# Variants of an antibody Fv designed against a bacterial DUF507 family protein

Target, a bacterial DUF507 family protein: MTRAYEEIIDFIAAGTTPKRVIAFQPSEEVKARVADLIHREKTNGLSSEESSELNQYLQLEHLMRLAKARARAHLADEQLH

Starting Fv, numbered sequentially along each chain: VH: QVQLQESGPGLVKPSETLSLTCTVSGFSVSTNWLHWVRQAPGKGLEWLGVIFFGGITDYNTPFTSRLTISVDTSKNQFSLKLSSVTAADTAVYYCARTFLLALAHWGQGTLVTVSS VL: EIVLTQSPDFQSVTPKEKVTITCRASQSVSKYLHWYQQKPDQSPKLLIKHASSLQSGIPSRFSGSGSGTDFTLTINSLEAEDAATYYCQQNYGLPFTFGQGTKLEIK

Modelled complex:
């Protein structure tokens, strides 16, 4: 069973560039999984394993958002050289 | 059960290095975002820095030259070192963990006084 | 650096009344704005995450709203134990930052 954060791990492990970082988007399957986890966290609660999966995804997704800001800075610097 | 506990000397001399350790349980230092936050007496909360997944760090601007955050994965601990301290560094120091987007878990805090 | 400015700095309030505290960011933080409560000699406690999501175990009289630059923490029907200092915090951009705090006292 593929966990929600594994796409981000695979993207990083394959090697990347600033342009590819900026373009990265989760699949529709991951979006749906995460939306389900968030909804259930607010209503019925999550199992310990589901809570850990959601937390790992949110941390990595947040890190990717921060990395996109840095990748844009790198591309701007390359344009000036 | 998730727990964080700060430890270290309560008194540090000016110009020396303030050193604190946060011991955690219920999660791994290597798979989490972990923070140091301080609060000077009678003042607000001041974010010092983060260590992401036990590796990459980022520090608040005033501390970039003096602050080091590191992990010891084998002990499930992360640490703060703040060099060249002055009386202005007197504060309660907290360790904290990001969980589901926010700082949901905090240590009790430890007072560090910088005094001759 | 993203500066968070809270209003008011201090408020003395009567039990059962509605209390509103605001937090304004110097630039957009989307919904990456969180609220904490701190009582004397205690660690901060998370109340609201991601602008509006109530943290588990927090009474439903607490709510949060806003997006972008303007955020509000609301306490409906204030109780005596709500006397504390309240902080907003953003983790949209590094460095992460706290607001200066809002102290609530009971009349």
């Amino acid at each position: 069973m593929t966990r929600a954060y594994e796409e981000i791990i695979d993207f990083i492990a394959a090697g990347t560039t600033p342009k590819r970082v900026i373009a990265f988007q989760p699949s529709e399957e991951v979006k749906a999984r995460v939306a389900d986890l968030i909804h259930r966290e607010k209503t019925n609660g999550l199992s310990s394993e589901e809570s850990s999966e959601l937390n790992q995804y949110l941390q990595l997704e947040h890190l990717m958002r921060l990395a996109k800001a840095r990748a844009r800075a790198h591309l701007a610097d390359e344009q000036l050289h | 059960q998730v727990q964080l506990q700060e430890s270290g000397p309560g008194l540090v001399k000016p110009s020396e290095t303030l050193s604190l350790t946060c011991t955690v349980s219920g999660f791994s230092v290597s798979t989490n975002w972990l923070h140091w936050v301080r609060q000077a007496p009678g003042k607000g909360l001041e974010w010092l820095g983060v260590i992401f997944f036990g590796g990459i760090t980022d520090y608040n601007t005033p501390f970039t030259s003096r602050l080091t955050i590191s992990v010891d994965t084998s002990k499930n601990q992360f640490s703060l070192k703040l060099s060249s301290v002055t009386a202005a560094d007197t504060a309660v120091y907290y360790c904290a963990r990001t969980f589901l987007l926010a700082l949901a878990h905090w240590g009790q805090g430890t007072l560090v006084t910088v005094s001759s | 650096e993203i500066v968070l400015t809270q209003s008011p700095d201090f408020q003395s309030v009567t039990p059962k009344e509605k209390v509103t505290i605001t937090c304004r960011a110097s630039q957009s933080v989307s919904k990456y704005l969180h609220w904490y409560q701190q009582k004397p000699d205690q660690s901060p406690k998370l109340l609201i995450k991601h602008a509006s999501s109530l943290q588990s175990g927090i009474p439903s009289r607490f709510s949060g709203s806003g997006s972008g630059t303007d955020f509000t923490l609301t306490i409906n029907s204030l109780e005596a134990e709500d006397a504390a200092t309240y902080y907003c915090q953003q983790n949209y951009g590094l460095p992460f930052t706290f607001g200066q705090g809002t102290k609530l006292e009971i009349k």

All structures and binding effects described here were predicted by computation rather than measured.

## 1. Heavy N32→V

Heavy N32, in CDR-H1, made only marginal contact with target N55 and Q59. Binding under N32→V was predicted to be preserved. Valine grazed the same residues, suggesting that the asparagine amide contributed little. The starting design remained the template.

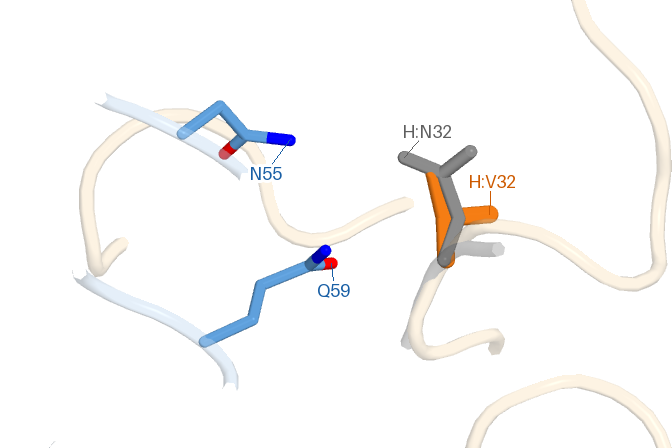
Heavy N32→V, with the old side chain in gray, the new one in orange, and target N55 and Q59 in blue. Only one of the repeated predictions is pictured each time, with dashes for its possible hydrogen bonds; the text follows the consensus of the predictions, so the two can differ.

## 2. Heavy L101→D

Heavy L101, in CDR-H3, rested against target L58. The mutant showed about the same computed binding as the template. Aspartate formed a hydrogen bond to target H62 and a salt bridge with R65, but the L58 packing and other contacts disappeared, including the salt bridge from light K49 to target E41. Gains and losses may have cancelled, and the mutation was not kept.

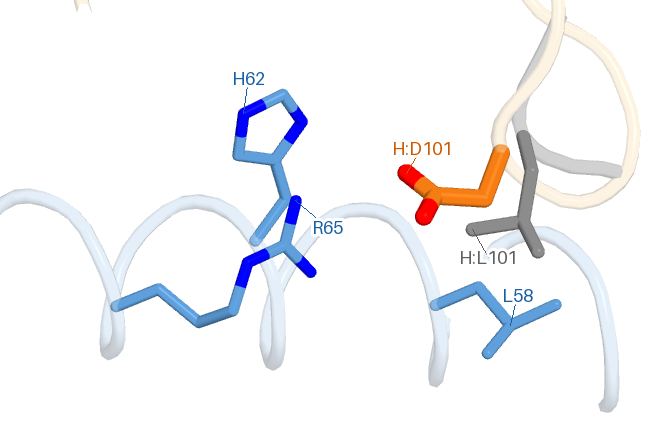
Heavy L101→D with target L58, H62 and R65.

## 3. Heavy W33→H/T98→D

Heavy W33, in CDR-H1, lay across target Q59, H62 and L63 and made a backbone hydrogen bond to Q59. Heavy T98, in CDR-H3, brushed target N55 and Q59. Modeling suggested that the binder lost affinity upon these mutations. Both new residues hydrogen-bonded to target Q59, but histidine no longer covered H62 or L63. The polar contacts may not have compensated for the lost indole surface, and the template was retained.

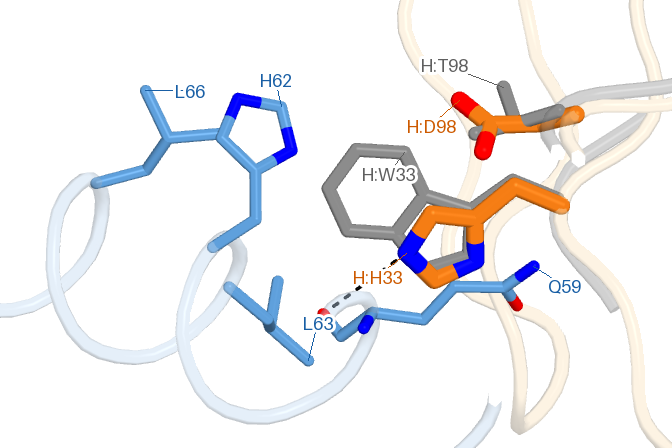
Heavy W33→H/T98→D with target Q59, H62, L63 and L66.

## 4. Heavy F53→T/light N91→Q

Heavy F53, in CDR-H2, packed against target Q59 and L60. Light N91, in CDR-L3, held target H62 through packing and a backbone hydrogen bond. Predicted binding was impaired, and the pair was dropped. The complex could not be modeled reliably, so contacts could not explain the loss or assign it to either mutation.

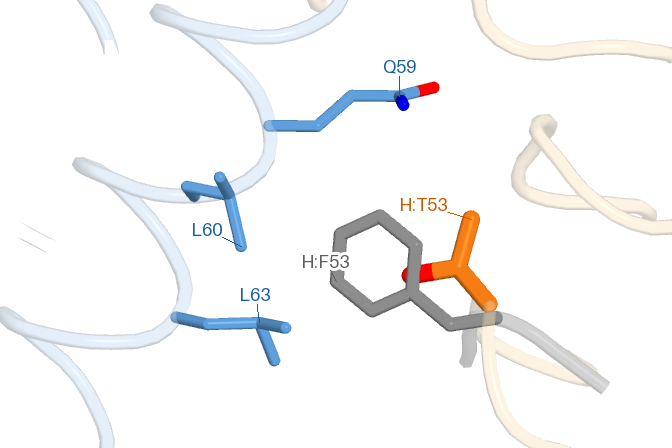
Heavy F53→T with target Q59, L60 and L63.

## 5. Heavy F99→Q/light Y92→V

Heavy F99, in CDR-H3, sat against target N55. Light Y92, in CDR-L3, lay against target R65 and made a backbone hydrogen bond to it. In the mutant, computed binding was greatly diminished, and no dependable binding geometry emerged. Removing aromatic surface from both chains was a plausible cause, although the effects were not separated. The template was unchanged.

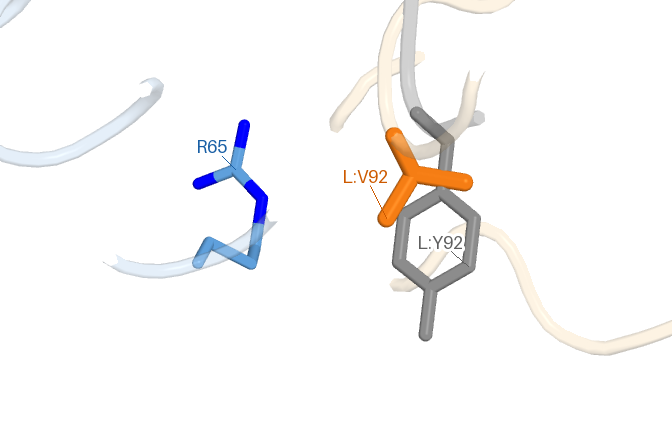
Light Y92→V with target R65.

## 6. Heavy I56→L/light F96→Q

Heavy I56, in CDR-H2, had no persistent target contact, and light F96, in CDR-L3, just reached target L66. Modeling suggested that the binder gained affinity, and this variant became the template. Heavy L56 also stayed clear of the target, while light Q96 grazed target H62. Packing was lost between heavy F53 and target Q59 and between light Y32 and target H62. These contacts did not explain the gain.

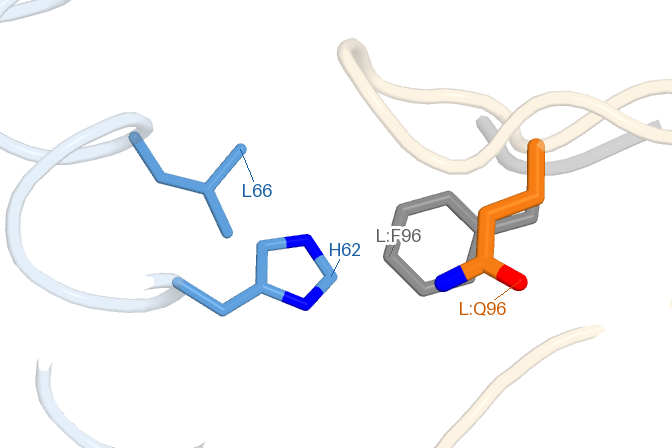
Light F96→Q with target H62 and L66.

## 7. Heavy F53→L

In the new template, heavy F53 lay against target L60 and L63. Binding under F53→L was predicted to be preserved. Leucine kept only a faint contact with target L63, so the ring appeared dispensable in this background. The mutation was not carried forward.

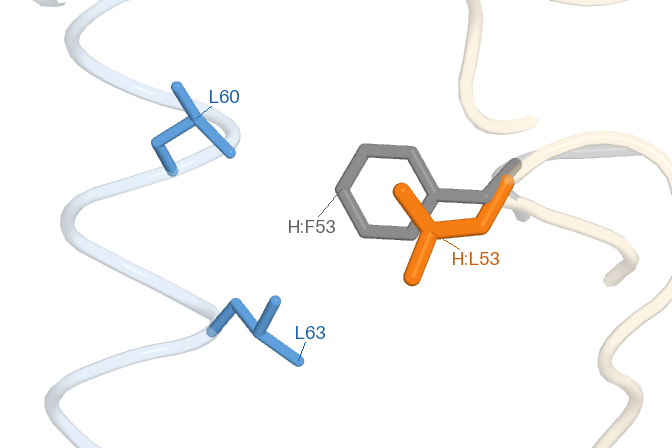
Heavy F53→L with target L60 and L63.

## 8. Heavy F99→V/light S53→I

Heavy F99 covered target N55, whereas light S53, in CDR-L2, scarcely met target K42. The mutant had sharply diminished predicted binding and was discarded. Its placement on the target was too uncertain to assign contacts. As in variant 5, a large loss accompanied removal of heavy F99, suggesting that its ring mattered, although neither variant isolated it.

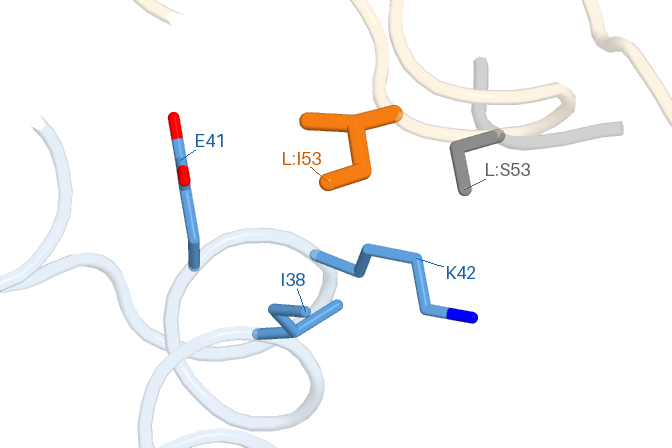
Light S53→I with target I38, E41 and K42.

## 9. Heavy F52→M

Heavy F52, in CDR-H2, made a glancing contact with target L63. Modeling indicated that the binder gained affinity upon F52→M, which joined the template. Methionine had no stable target contact, but the neighboring heavy F53 shifted its packing from target L63 to Q59 while keeping L60. The benefit may therefore have been indirect, with a flexible side chain letting the adjacent ring settle differently.

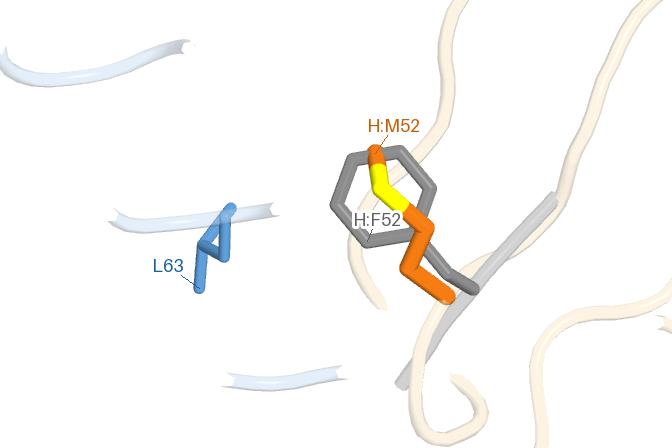
Heavy F52→M with target L63.

## 10. Heavy F53→L/light Y92→S

Heavy F53 now rested on target Q59 and L60, while light Y92 only skirted target H62, R65 and L66. Computed binding was impaired, and the template stood. Leucine merely brushed target Q59 and L60, as serine did R65 and L66. Since heavy F53→L had been tolerated earlier, the loss could have reflected the serine, the combination, or a greater need for the ring beside heavy M52.

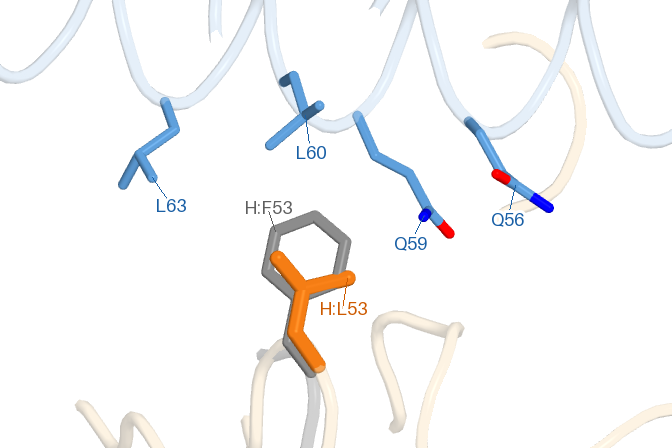
Heavy F53→L with target Q56, Q59, L60 and L63.

## 11. Heavy N32→D/light Y32→R

Heavy N32 bordered target N55 and Q59. Light Y32, in CDR-L1, engaged target R65 through packing and a hydrogen bond. The mutant showed diminished predicted binding and was not kept. Aspartate hydrogen-bonded to target Q56, and arginine formed a salt bridge with target E61 while lying against H62 and R65. Repulsion from the nearby positive charge of target R65 may have outweighed these gains, though a cost from aspartate was not excluded.

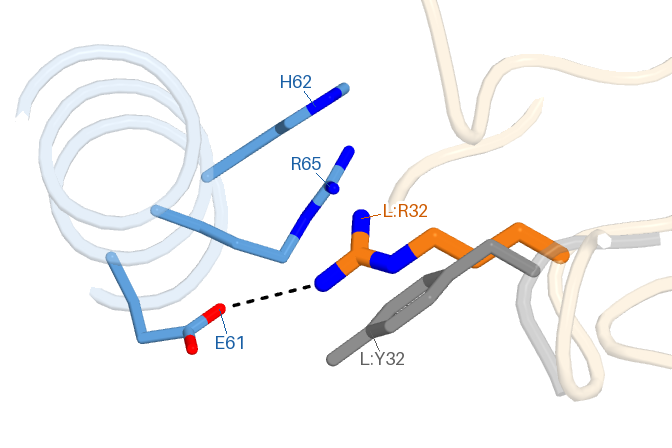
Light Y32→R with target E61, H62 and R65.

## 12. Light Y92→S

Light Y92, in loose contact with target H62, R65 and L66, was next mutated alone. Modeling suggested that the binder retained its affinity, and the template kept tyrosine. Serine grazed only target L66, so the ring appeared to add little here. The loss in variant 10 thus probably required heavy F53→L, either alone or together with the serine.

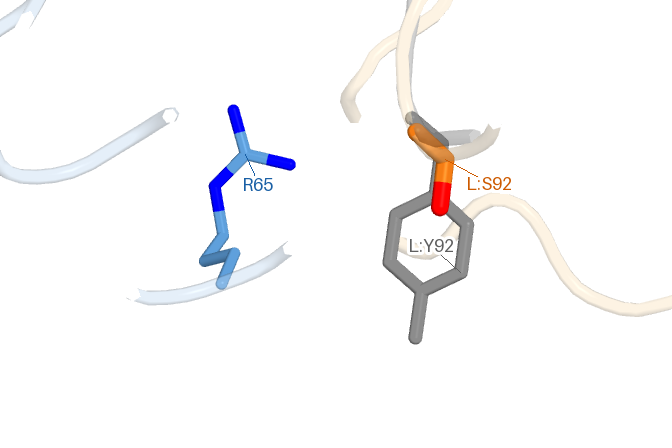
Light Y92→S with target R65.

## 13. Heavy W33→T/light Y32→G

Heavy W33 spanned target Q59, H62 and L63, and light Y32 lay hydrogen-bonded against target R65. Binding was predicted to be severely impaired, and the pair was rejected. Threonine hydrogen-bonded to target Q59 without reproducing the tryptophan's packing, and glycine made no lasting contact. Heavy T31 also lost its backbone hydrogen bond to target Q59, and light N91 its packing with target H62. The small replacements probably left too much of the helix uncovered.

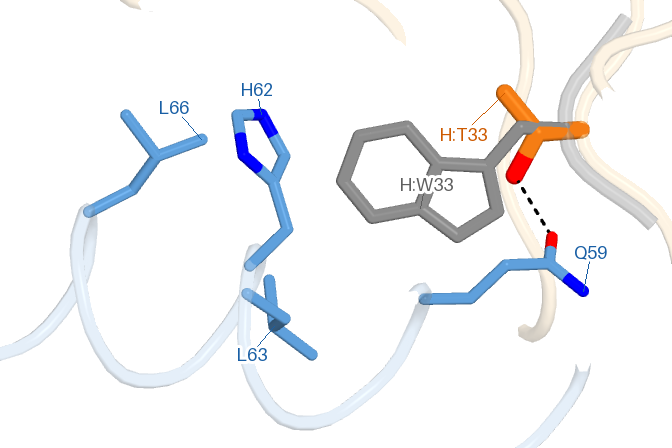
Heavy W33→T with target Q59, H62, L63 and L66.

## 14. Heavy L101→G/light L94→S

Heavy L101 contacted target L58, and light L94, in CDR-L3, packed against target L66. In the mutant, predicted binding was enhanced, and both mutations entered the template. The smaller residues hardly reached their former partners, but heavy M52 now met target L66, and light Y32 hydrogen-bonded to target E61. Reduced bulk may have let neighboring loops fit better, although neither mutation was tested alone.

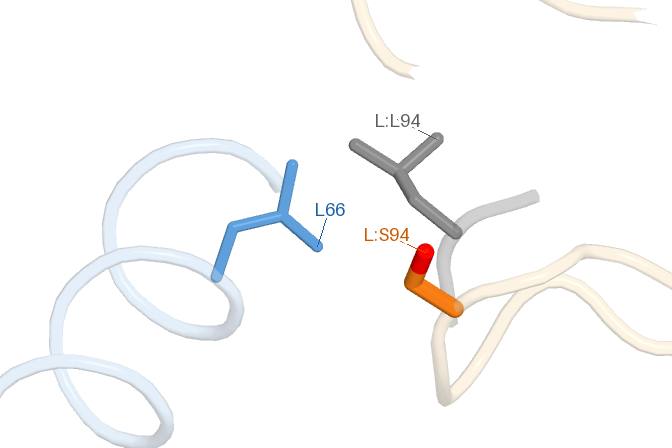
Light L94→S with target L66.

## 15. Heavy L100→N

Heavy L100, in CDR-H3, nestled among target E41, L54 and N55, with a backbone hydrogen bond to N55. Modeling suggested that the binder lost much of its affinity upon L100→N, so leucine was retained. Asparagine kept that bond and added one to the backbone of target N55, but packed only against L54. The site appeared to need nonpolar bulk, probably because an amide filled it less well and was costly to remove from water.

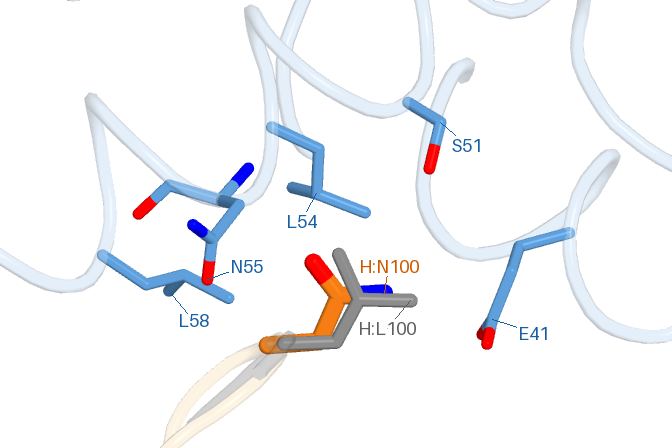
Heavy L100→N with target E41, S51, L54, N55 and L58.

## 16. Heavy W33→V/light Q96→Y

Heavy W33 still covered target Q59, H62 and L63, while light Q96 touched target H62 only weakly. Computed binding was strongly impaired, and neither mutation was kept. Valine reached only target Q59. Tyrosine gained packing and a hydrogen bond with target H62, but light N91 lost both of these interactions. Removal of the tryptophan was a likely cause, consistent with variants 3 and 13, though tyrosine may also have displaced light N91.

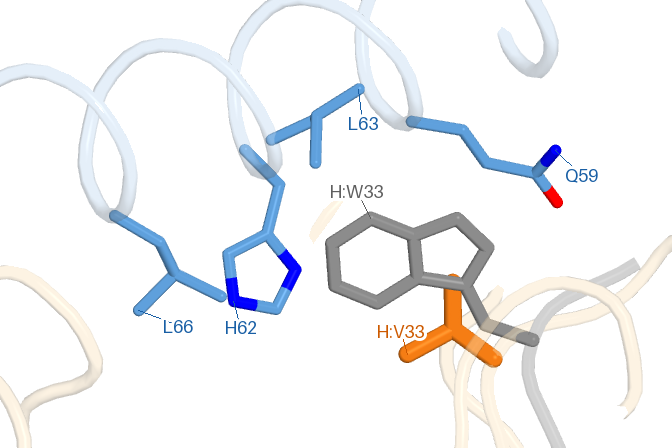
Heavy W33→V with target Q59, H62, L63 and L66.

## Final design and target preferences

The best design was variant 14: VH: QVQLQESGPGLVKPSETLSLTCTVSGFSVSTNWLHWVRQAPGKGLEWLGVIMFGGLTDYNTPFTSRLTISVDTSKNQFSLKLSSVTAADTAVYYCARTFLGALAHWGQGTLVTVSS VL: EIVLTQSPDFQSVTPKEKVTITCRASQSVSKYLHWYQQKPDQSPKLLIKHASSLQSGIPSRFSGSGSGTDFTLTINSLEAEDAATYYCQQNYGSPQTFGQGTKLEIK

It carried heavy F52→M/I56→L/L101→G and light L94→S/F96→Q. Its predicted binding was far better than that of the starting Fv, and its interface was modeled with confidence.

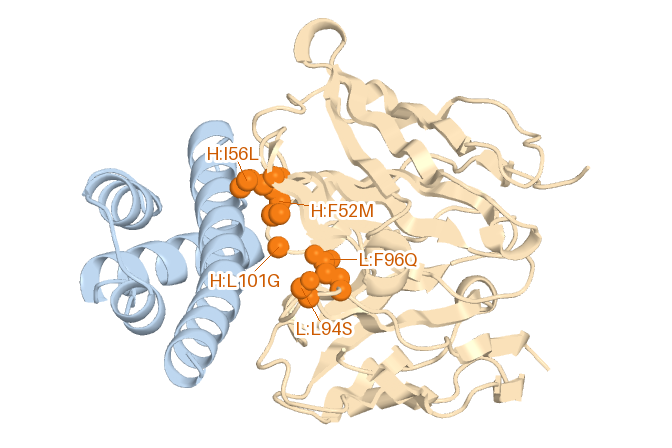
The final complex, with the target in pale blue, the binder in pale orange and the side chains that differ from the start as orange spheres.

The predictions favored broad aromatic and nonpolar side chains against the target's helical surface. The clearest case was leucine at heavy 100, against target E41, L54 and N55. Paired mutations also supported tryptophan at heavy 33 across target Q59, H62 and L63, phenylalanine at heavy 99 on target N55, and tyrosine at light 32 beside target E61 and R65. Phenylalanine at heavy 53, on target Q59 and L60, appeared to matter in some backgrounds. Polar anchoring included backbone hydrogen bonds from light N91 to target H62 and R65 and from light Y92 to target R65, although serine had been tolerated at light 92. The framework residue light K49, never mutated, formed a salt bridge with target E41.

Around this core, the predictions favored flexible methionine at heavy 52 and, within the pairs tested, smaller or more polar residues at heavy 101, light 94 and light 96. They disfavored variants that shrank the central aromatic residues, placed a positive charge beside target R65, or traded core packing for additional hydrogen bonds.